An arginine stands out beside a largely hydrophobic patch on the target, the bacterial ECF RNA polymerase sigma factor SigL. The binder facing it is a 70-residue, three-helix minibinder.

Target sequence: MKNDFNLSECFDEFHRDLFRFLVKLTGDVHESEDILQDAYVRAYLKSALFNPDRGSLKNWVYKIAINIYYDRERYRAREEKAVAQYYDELYREAETGGSELNFEYSKEMINAAVMMLAPDRRAIFLLSIKTPLRDVAEILSIAEGTVKSRLFYIRKELCANLKKICEEENL

Starting binder: MSDEAEEYARKFLKVYFYLDLKEDGLDGEEDLDAIFEGSDITLEDLSIEEAKKLFKEVFKEFKEAMKKER

Predicted structure:
């Protein structure tokens, strides 16, 4: 980063990737759009606080987006206590074509296993898929060794989640 | 989960995320190797169609491994 700060130009470079990451993280296109918009606004308003000596602008915007996600998850957890009893009464119907033992079914299984991760572990894992671990560490403000150790346990949890889904689906 | 069954699960996950990256036009195989260490699948230079075929095979192997765990 030279001495120039150009949020609009930086946002254009990674807007699509950040959006896709948020969709995988939240499982909801509309929530992802809201987080992305809020992150852009906050980055713009806080632009004087950005320090290019501490990291890249891209990583800084990702950090803002992830913090918005965490705030939403904490709020939702409190609301889910009040609403969880209500959802237990909801009839749920998820019909797939019984003959679709293909890529789409496997994709749904893996997405379910990822969504079973707690929000912080889900964010770490999904970031690490597309982002070098050094940059993940910068975004999350943790040591790179901590990222590696958490990924080890997250991978084990994902494998266990996949096993559980296989058993529940009688595969 | 046995170490063998976990290896099949890691392989299944690795091929899926490789295919997911390729469909987005991205490269990230070296990061996937770091995340899913211990899988013996080489994914370099696979086309999307080849990766889809491989994904079906590793999914089948994973399911068979899960049946043996029971």
């Amino acid at each position: 980063m030279k001495n120039d700060f150009n949020l609009s130009e930086c946002f254009d470079e990674f807007h699509r990737d950040l959006f896709r990451f948020l969709v995988k993280l939240t499982g909801d296109v509309h929530e992802s759009e809201d987080i992305l918009q809020d992150a852009y606004v906050r980055a713009y308003l806080k632009s004087a606080l950005f320090n290019p000596d501490r990291g890249s602008l891209k990583n800084w915007v990702y950090k803002i987006a992830i913090n918005i996600y965490y705030d939403r998850e904490r709020y939702r957890a409190r609301e889910e206590k009040a609403v969880a009893q209500y959802y237990d009464e909801l009839y749920r119907e998820a019909e797939t074509g019984g003959s679709e033992l293909n890529f789409e079914y496997s994709k749904e299984m893996i997405n379910a296993a990822v969504m079973m991760l707690a929000p912080d572990r889900r964010a770490i894992f999904l970031l690490s898929i597309k982002t070098p671990l050094r940059d993940v560490a910068e975004i999350l403000s943790i040591a790179e060794g901590t990222v590696k150790s958490r990924l080890f346990y997250i991978r084990k949890e994902l494998c266990a989640n996949l096993k559980k889904i296989c058993e529940e689906e009688n595969l | 989960m046995s170490d063998e069954a976990e290896e099949y699960a890691r392989k299944f996950l690795k091929v899926y995320f490789y295919l997911d990256l390729k469909e987005d036009g991205l490269d990230g195989e070296e990061d996937l190797d770091a995340i899913f260490e211990g899988s013996d699948i080489t994914l370099e230079d696979l086309s999307i169609e080849e990766a889809k075929k491989l994904f079906k095979e590793v999914f089948k192997e994973f399911k068979e491994a899960m049946k043996k765990e029971r």

All structures and binding changes here are computed predictions, not measurements. Each mutant is compared with the template, the best design so far, and replacements are always in the binder. Residues numbered above 70 belong to the target, and lower-numbered target residues are marked as such.

## Mutant 1

Phe12 touches Ser106, Ile110 and Leu162, and Leu19 touches Phe103. Does Phe12Ala + Leu19Phe at least equal the starting template?

Prediction: Yes, it roughly matches it, and the template stays. Ala12 loses its contacts, while Phe19 keeps Phe103. The ring at position 12 may be dispensable.

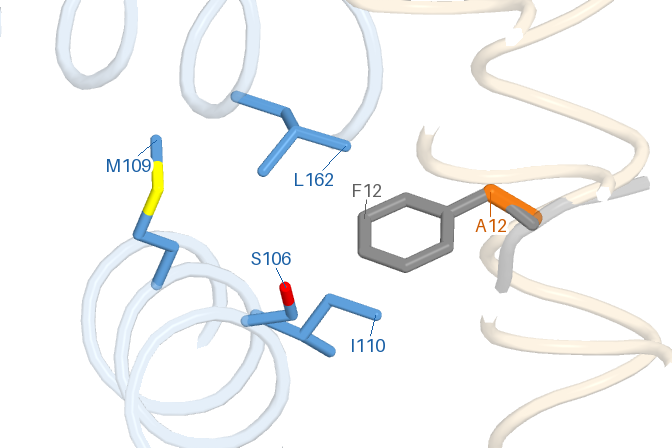
Phe12Ala near Ser106, Ile110 and Leu162, with the old side chain gray, the new one orange and target residues blue. Here and below, any dashes link polar atoms that lie close in one sampled model; the text goes by what most predictions agree on, which may be fewer bonds.

## Mutant 2

Ile35 rests on Ser128 and Ile129, its backbone hydrogen-bonded to Arg155. Glu69 touches Lys163. Is Ile35Ser + Glu69Thr likely to strengthen binding?

Prediction: No, it probably weakens it greatly. Ser35 only grazes Arg155, Thr69 has no stable partner, and binder Leu32 leaves Ile129. A polar serine may anchor helix 2 poorly, though either replacement could be responsible.

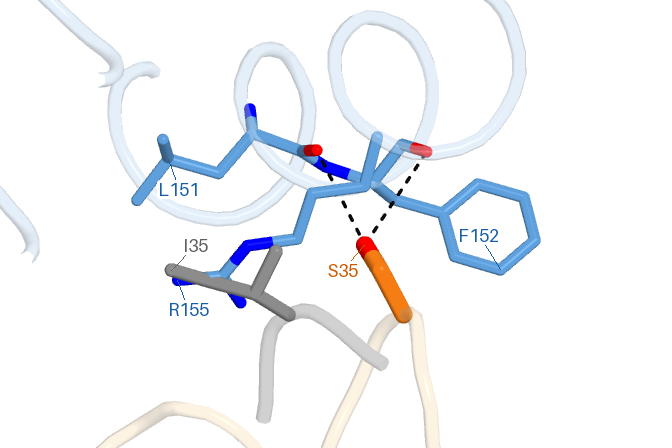
Ile35Ser near Leu151, Phe152 and Arg155, with the old binder overlaid on the new pose.

## Mutant 3

Ala9 sits against Cys159, and Phe17 spans Ile110, Phe125 and Ile129. Does Ala9Asn + Phe17Ala make the binder stick better?

Prediction: No, modelled binding is far worse. The binder cannot be placed reliably, so its contacts are unknown. Removing a ring from a hydrophobic cluster could be costly, as could crowding an amide against Cys159.

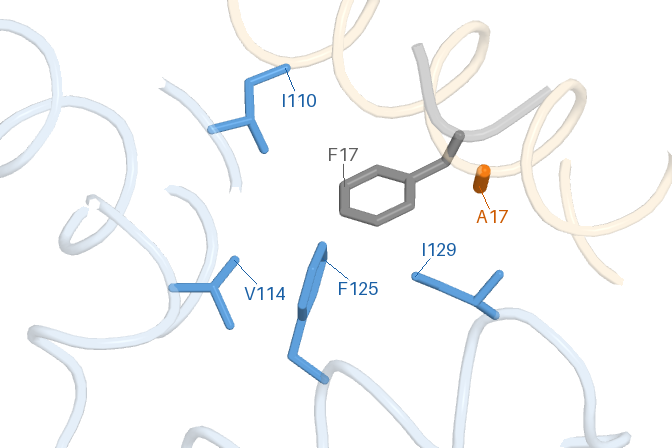
Phe17Ala with Ile110, Val114, Phe125 and Ile129.

## Mutant 4

Lys67 brushes Leu171, and Arg70 hydrogen-bonds to the Cys166 backbone. Is Lys67Tyr + Arg70His at least as good as the template?

Prediction: No, it falls short. Tyr67 finds no lasting contact, and His70 trades the hydrogen bond for contact with Leu171. Binder Leu21 and Leu32 also leave Ile129, so the cause may not be local.

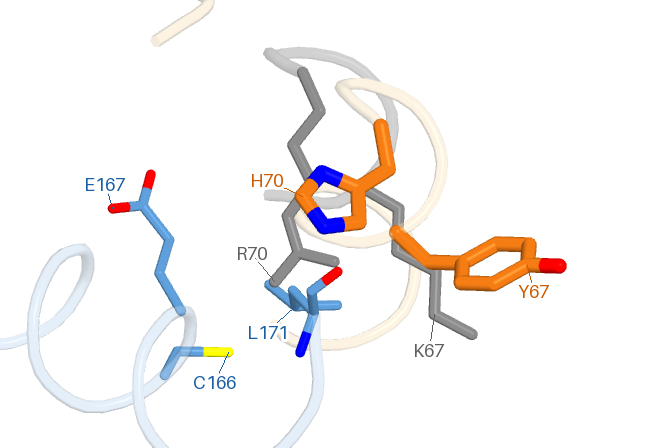
Lys67Tyr + Arg70His near Cys166, Glu167 and Leu171.

## Mutant 5

Leu19 touches Phe103, while Asp24 forms salt bridges with target Arg20 and Lys130. Should Leu19Gln + Asp24Val strengthen binding?

Prediction: No, it probably weakens it severely, and no reliable placement emerges. The pair puts a polar group by an aromatic ring and a nonpolar one by positive charges, both plausible mismatches.

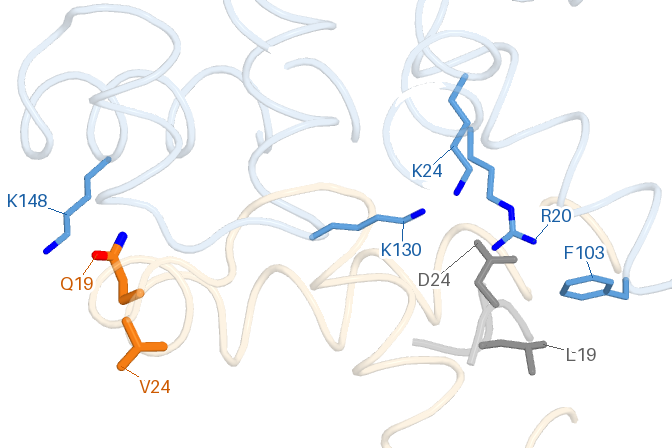
Leu19Gln + Asp24Val overlaid on the earlier pose, near target Arg20, Lys24, Phe103 and Lys130.

## Mutant 6

Arg10 lies against the like-charged Arg155, and Ile35 touches Ser128 and Ile129. Does Arg10Leu + Ile35Val tighten the binder's hold?

Prediction: Yes, computed binding improves, and this becomes the template. Leu10 meets Arg155 and Cys159. Val35 keeps the old contacts, including the backbone bond to Arg155, and adds Phe125. Relief of charge repulsion and a snugger helix 2 may both contribute.

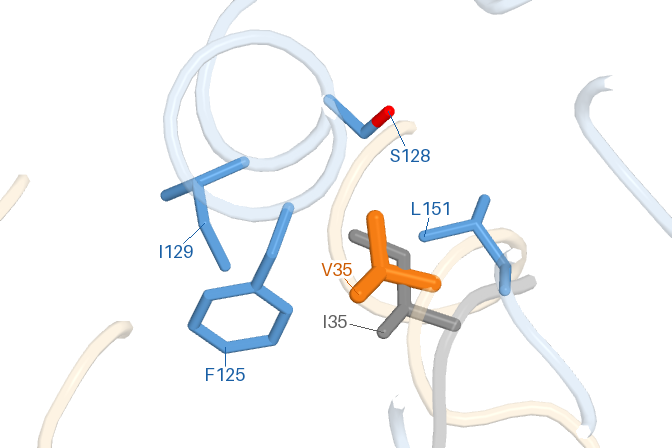
Ile35Val with Phe125, Ser128, Ile129 and Leu151.

## Mutant 7

Phe17 spans Ile110, Phe125 and Ile129, and Asp24 now pairs with target Arg20 and Lys24. Does Phe17Leu + Asp24Tyr clear the bar set by the new template?

Prediction: No, it falls far short. Leu17 misses Ile110, and Tyr24 touches target Arg20 but cannot form salt bridges. Binder Leu32 and Val35 also lose Ile129. Shorter reach and lost charge are both likely costs.

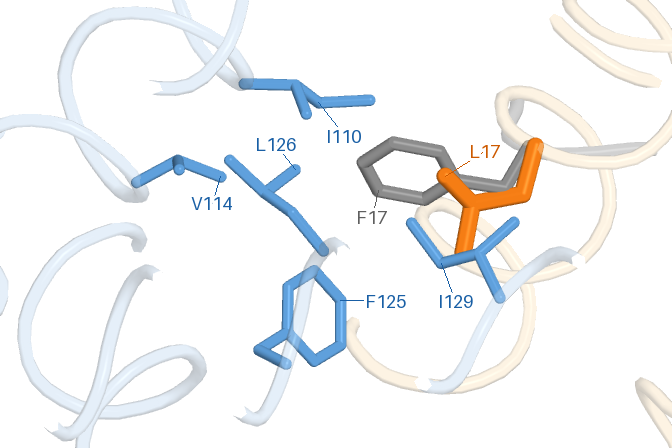
Phe17Leu with Ile110, Phe125 and Ile129.

## Mutant 8

Phe17 and the loop residue Phe36 share Phe125 and Ile129, with Phe17 also reaching Ile110. Is Phe17His + Phe36Leu likely to bind more strongly?

Prediction: No, it probably binds much more weakly. His17 loses Ile110, and Leu36 loses Ile129. Histidine's smaller, more polar ring may suit this greasy patch poorly, although the pair does not separate the effects.

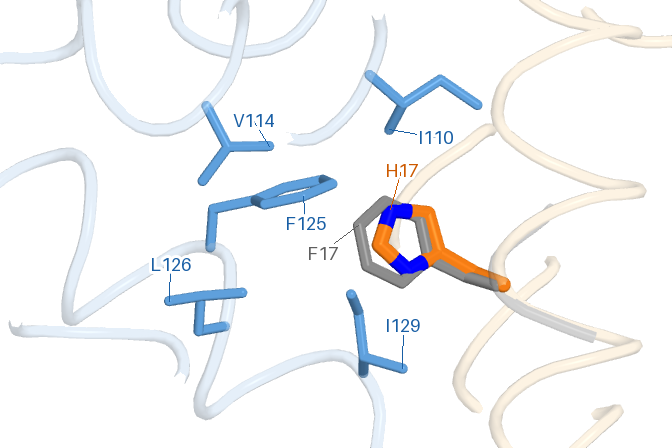
Phe17His with Ile110, Phe125 and Ile129.

## Mutant 9

Ala9 sits on Cys159, and Leu26, in a loop, skims target Asp17 and Lys130. Does Ala9Asn + Leu26Asp help the binder stick?

Prediction: No, expected binding is far worse, with no trustworthy pose to inspect. Both mutants carrying Asn9 behave this way, suggesting that position 9 needs to stay small or nonpolar, but neither isolates it.

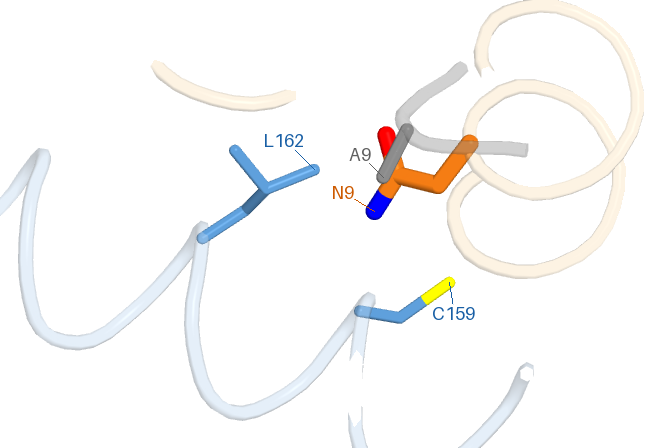
Ala9Asn beside Cys159 and Leu162.

## Mutant 10

Leu10 touches Arg155 and Cys159. Val35 contacts Phe125, Ser128 and Ile129, and bonds to Arg155 through its backbone. Does Leu10Trp + Val35Ile measure up to the template?

Prediction: No, it does worse. Trp10 loses Cys159, and Ile35 gains Leu151 but gives up the hydrogen bond. The added bulk may disturb the fit around Arg155.

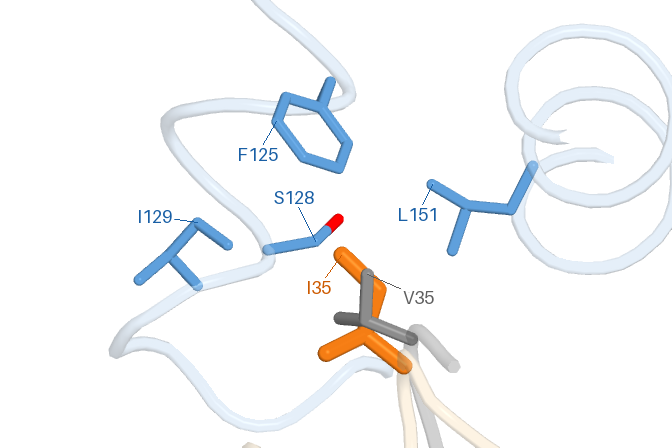
Val35Ile with Phe125, Ser128, Ile129 and Leu151.

## Mutant 11

Phe12 touches Ser106, Ile110 and Leu162, and Arg70 now hydrogen-bonds to the Asn170 backbone. Is Phe12Ser + Arg70Met likely to strengthen binding?

Prediction: No, it is probably neutral, so the template stays. Ser12 merely brushes Ile110, and Met70 touches Asn170 without the bond. Neither the ring nor that terminal hydrogen bond seems essential.

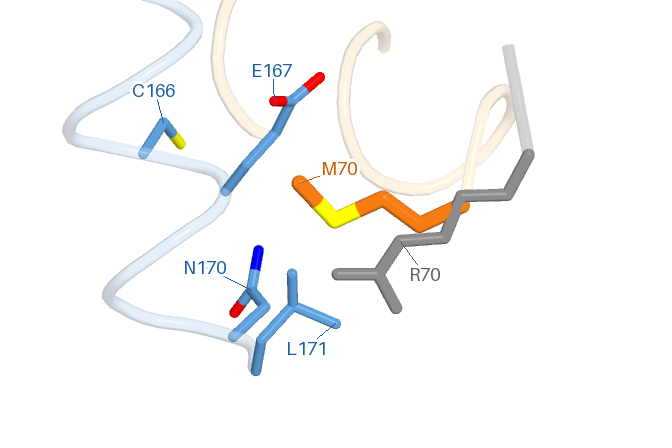
Arg70Met near Cys166, Glu167, Asn170 and Leu171.

## Mutant 12

Met66 lies along Lys163, Cys166 and Glu167, and Phe12 along Ser106, Ile110 and Leu162. Does Phe12Met + Met66Ala make the binder stick better?

Prediction: No, modelled binding stays roughly where it was, and neither replacement is kept. Met12 meets Met109 and Leu162, while Ala66 hardly reaches Cys166. The packing of Met66 apparently adds little.

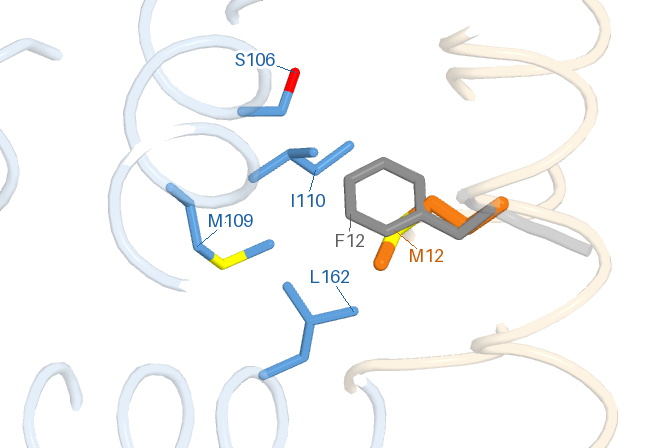
Phe12Met with Ser106, Met109, Ile110 and Leu162.

## Mutant 13

Phe36 rests on Phe125 and Ile129, and Lys63 on Leu101. Does Phe36Tyr + Lys63Phe at least match the template?

Prediction: No, it falls far below it. Tyr36 keeps only Phe125, Phe63 just grazes Cys166 and Asn170, and binder Leu32 leaves Ile129. A hydroxyl may be unwelcome in this hydrophobic cluster, or Phe63 may shift helix 3, which also loses contacts.

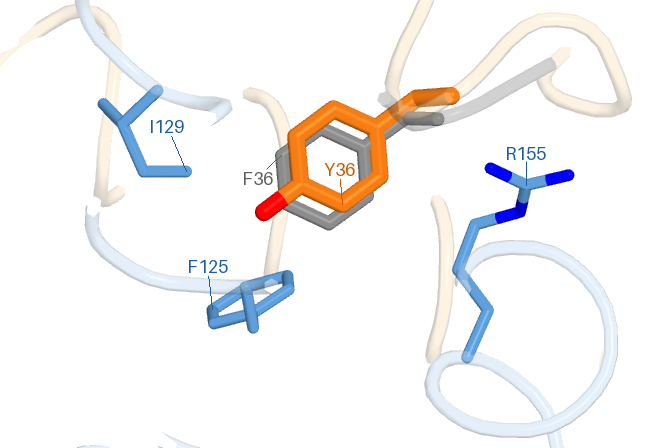
Phe36Tyr with Phe125, Ile129 and Arg155.

## Mutant 14

Leu32 touches Ile129, and Met66 touches Lys163, Cys166 and Glu167. Is stronger binding likely from Leu32Met + Met66Gln?

Prediction: No, it is probably weaker. Met32 scarcely reaches Ile129, and Gln66 keeps only Lys163, hydrogen-bonding to its backbone. Since alanine at 66 appears tolerated, looser packing on Ile129 is a reasonable suspect, though glutamine could carry its own cost.

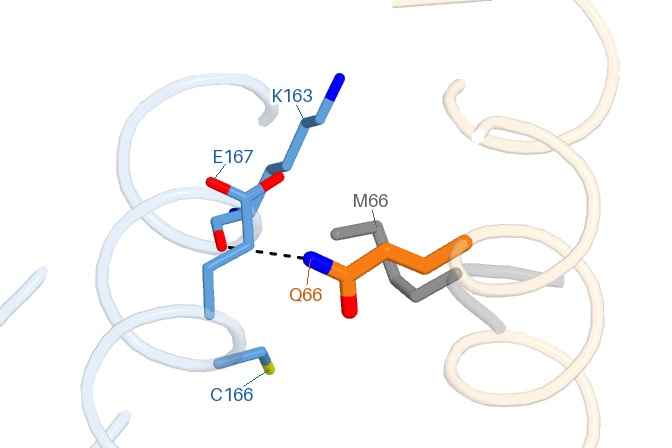
Met66Gln with Lys163, Cys166 and Glu167.

## Mutant 15

Phe36 contacts Phe125 and Ile129, and Arg70 bonds to Asn170. Does Phe36Leu + Arg70Asn improve the binder's grip?

Prediction: No, computed binding is about the same, and the template stays. Leu36 keeps only Phe125, and Asn70 skims Glu167. Leucine thus seems acceptable at 36, which points to His17 as the main problem in mutant 8. It also suggests that losing this position's Ile129 contact does not alone explain mutant 13.

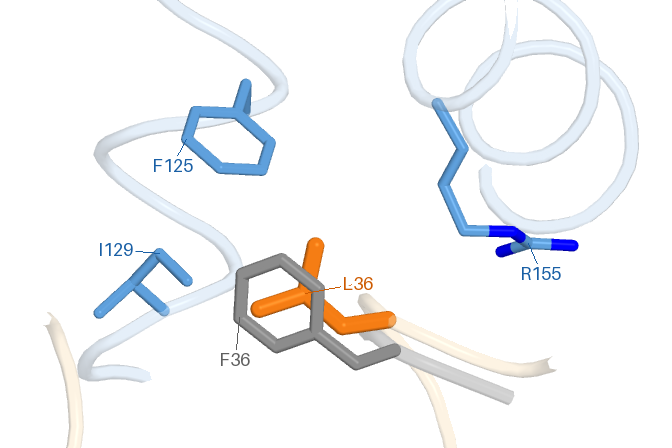
Phe36Leu with Phe125, Ile129 and Arg155.

## Mutant 16

Asp33 has no lasting target contact, while Val35 touches Phe125, Ser128 and Ile129. Does Asp33Glu + Val35Ala reach the template's level?

Prediction: Yes, it about matches it, without replacing it. Glu33 remains free, and Ala35 keeps Ser128 and the backbone bond to Arg155. That bond is absent in the poorer Ser35 and Ile35 mutants, so it may matter more than extensive side-chain packing.

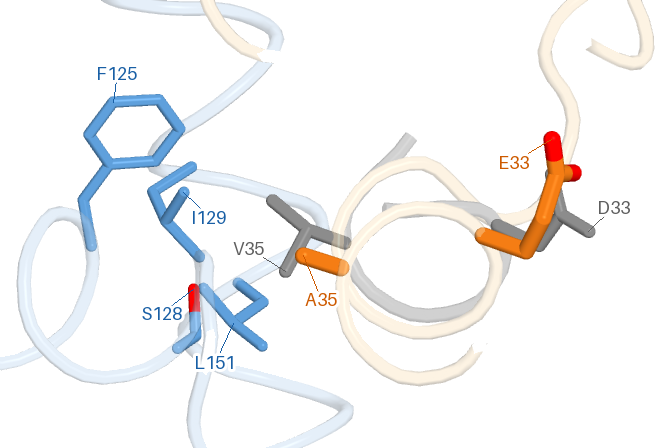
Asp33Glu + Val35Ala with Phe125, Ser128, Ile129 and Leu151.

## Mutant 17

Phe12 touches Ser106, Ile110 and Leu162, and Phe59 touches Leu101 and Met109. Is Phe12Trp + Phe59His likely to strengthen binding?

Prediction: No, it is probably neutral and is not kept. Trp12 adds Met109, while His59 keeps Leu101 and hydrogen-bonds to Ser106. Position 12 seems indifferent to size, from alanine to tryptophan.

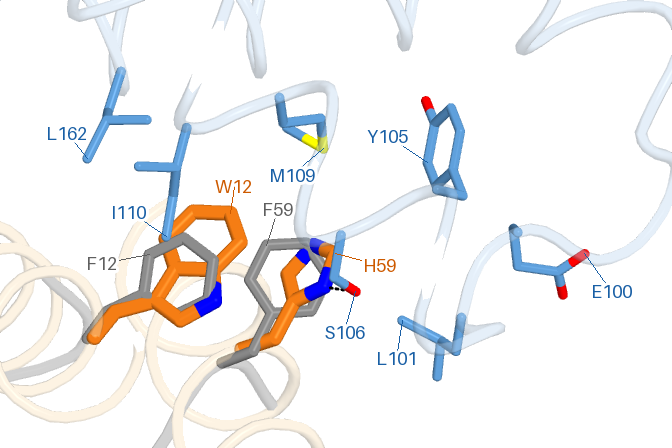
Phe12Trp + Phe59His with Leu101, Ser106, Met109, Ile110 and Leu162.

## Mutant 18

Leu26 lightly touches target Asp17 and Lys130, and Phe59 rests on Leu101 and Met109. Does Leu26Glu + Phe59Leu make the binder stick better?

Prediction: Yes, modelled binding improves, and both replacements are kept. Glu26 forms salt bridges with target Arg20 and Lys130 despite lying near target Asp17, and Leu59 retains Leu101. The new charge pairs are a plausible cause, though not isolated. Mutant 9 also has an acid at 26, but its shorter aspartate comes with the suspect Asn9.

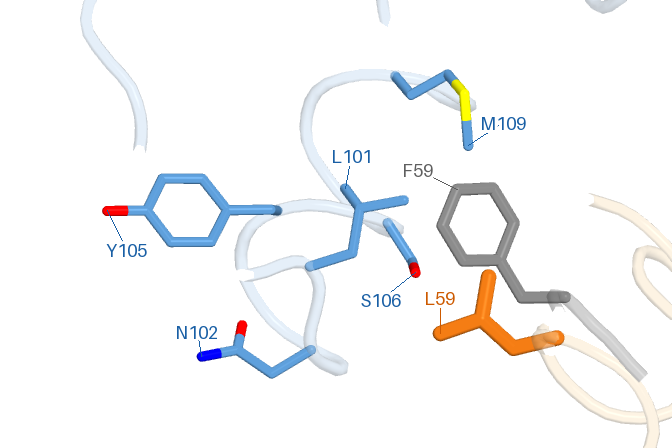
Phe59Leu with Leu101, Tyr105, Ser106 and Met109.

## The resulting binder

The best design is mutant 18, carrying Arg10Leu + Leu26Glu + Ile35Val + Phe59Leu. It is predicted to bind far better than the start, with a confidently modelled interface.

Final sequence: MSDEAEEYALKFLKVYFYLDLKEDGEDGEEDLDAVFEGSDITLEDLSIEEAKKLFKEVLKEFKEAMKKER

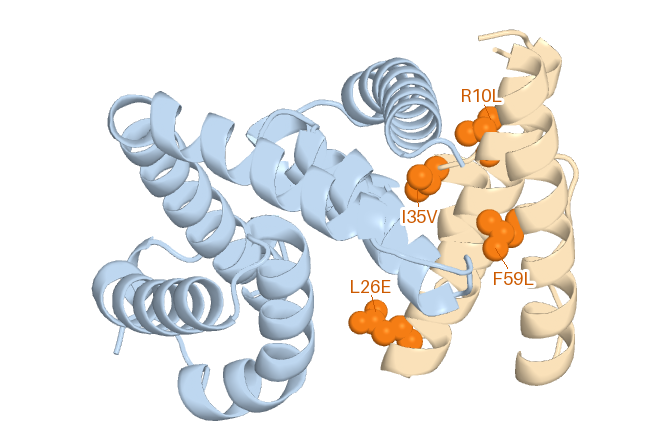
The whole final complex, with the target pale blue, the binder pale orange and side chains that differ from the start as orange spheres.

## What the target wants

Because the replacements come in pairs, preferences at single positions are inferences. The predictions favor a hydrophobic core over Ile110, Phe125 and Ile129, with phenylalanine at binder position 17, leucine at 32, and phenylalanine or leucine at 36. Around Arg155 and Cys159, they favor alanine at 9, leucine at 10, and a compact nonpolar residue at 35 that preserves the backbone hydrogen bond. Aspartate at 24 and glutamate at 26 suit the positive rim formed by target Arg20, Lys24 and Lys130.

Position 12 appears permissive, and 59 need not be aromatic. The predictions argue against shrinking Phe17, removing the charge at 24, adding bulk at 10 and 35 together, or introducing polar groups at 9, 35 or 36.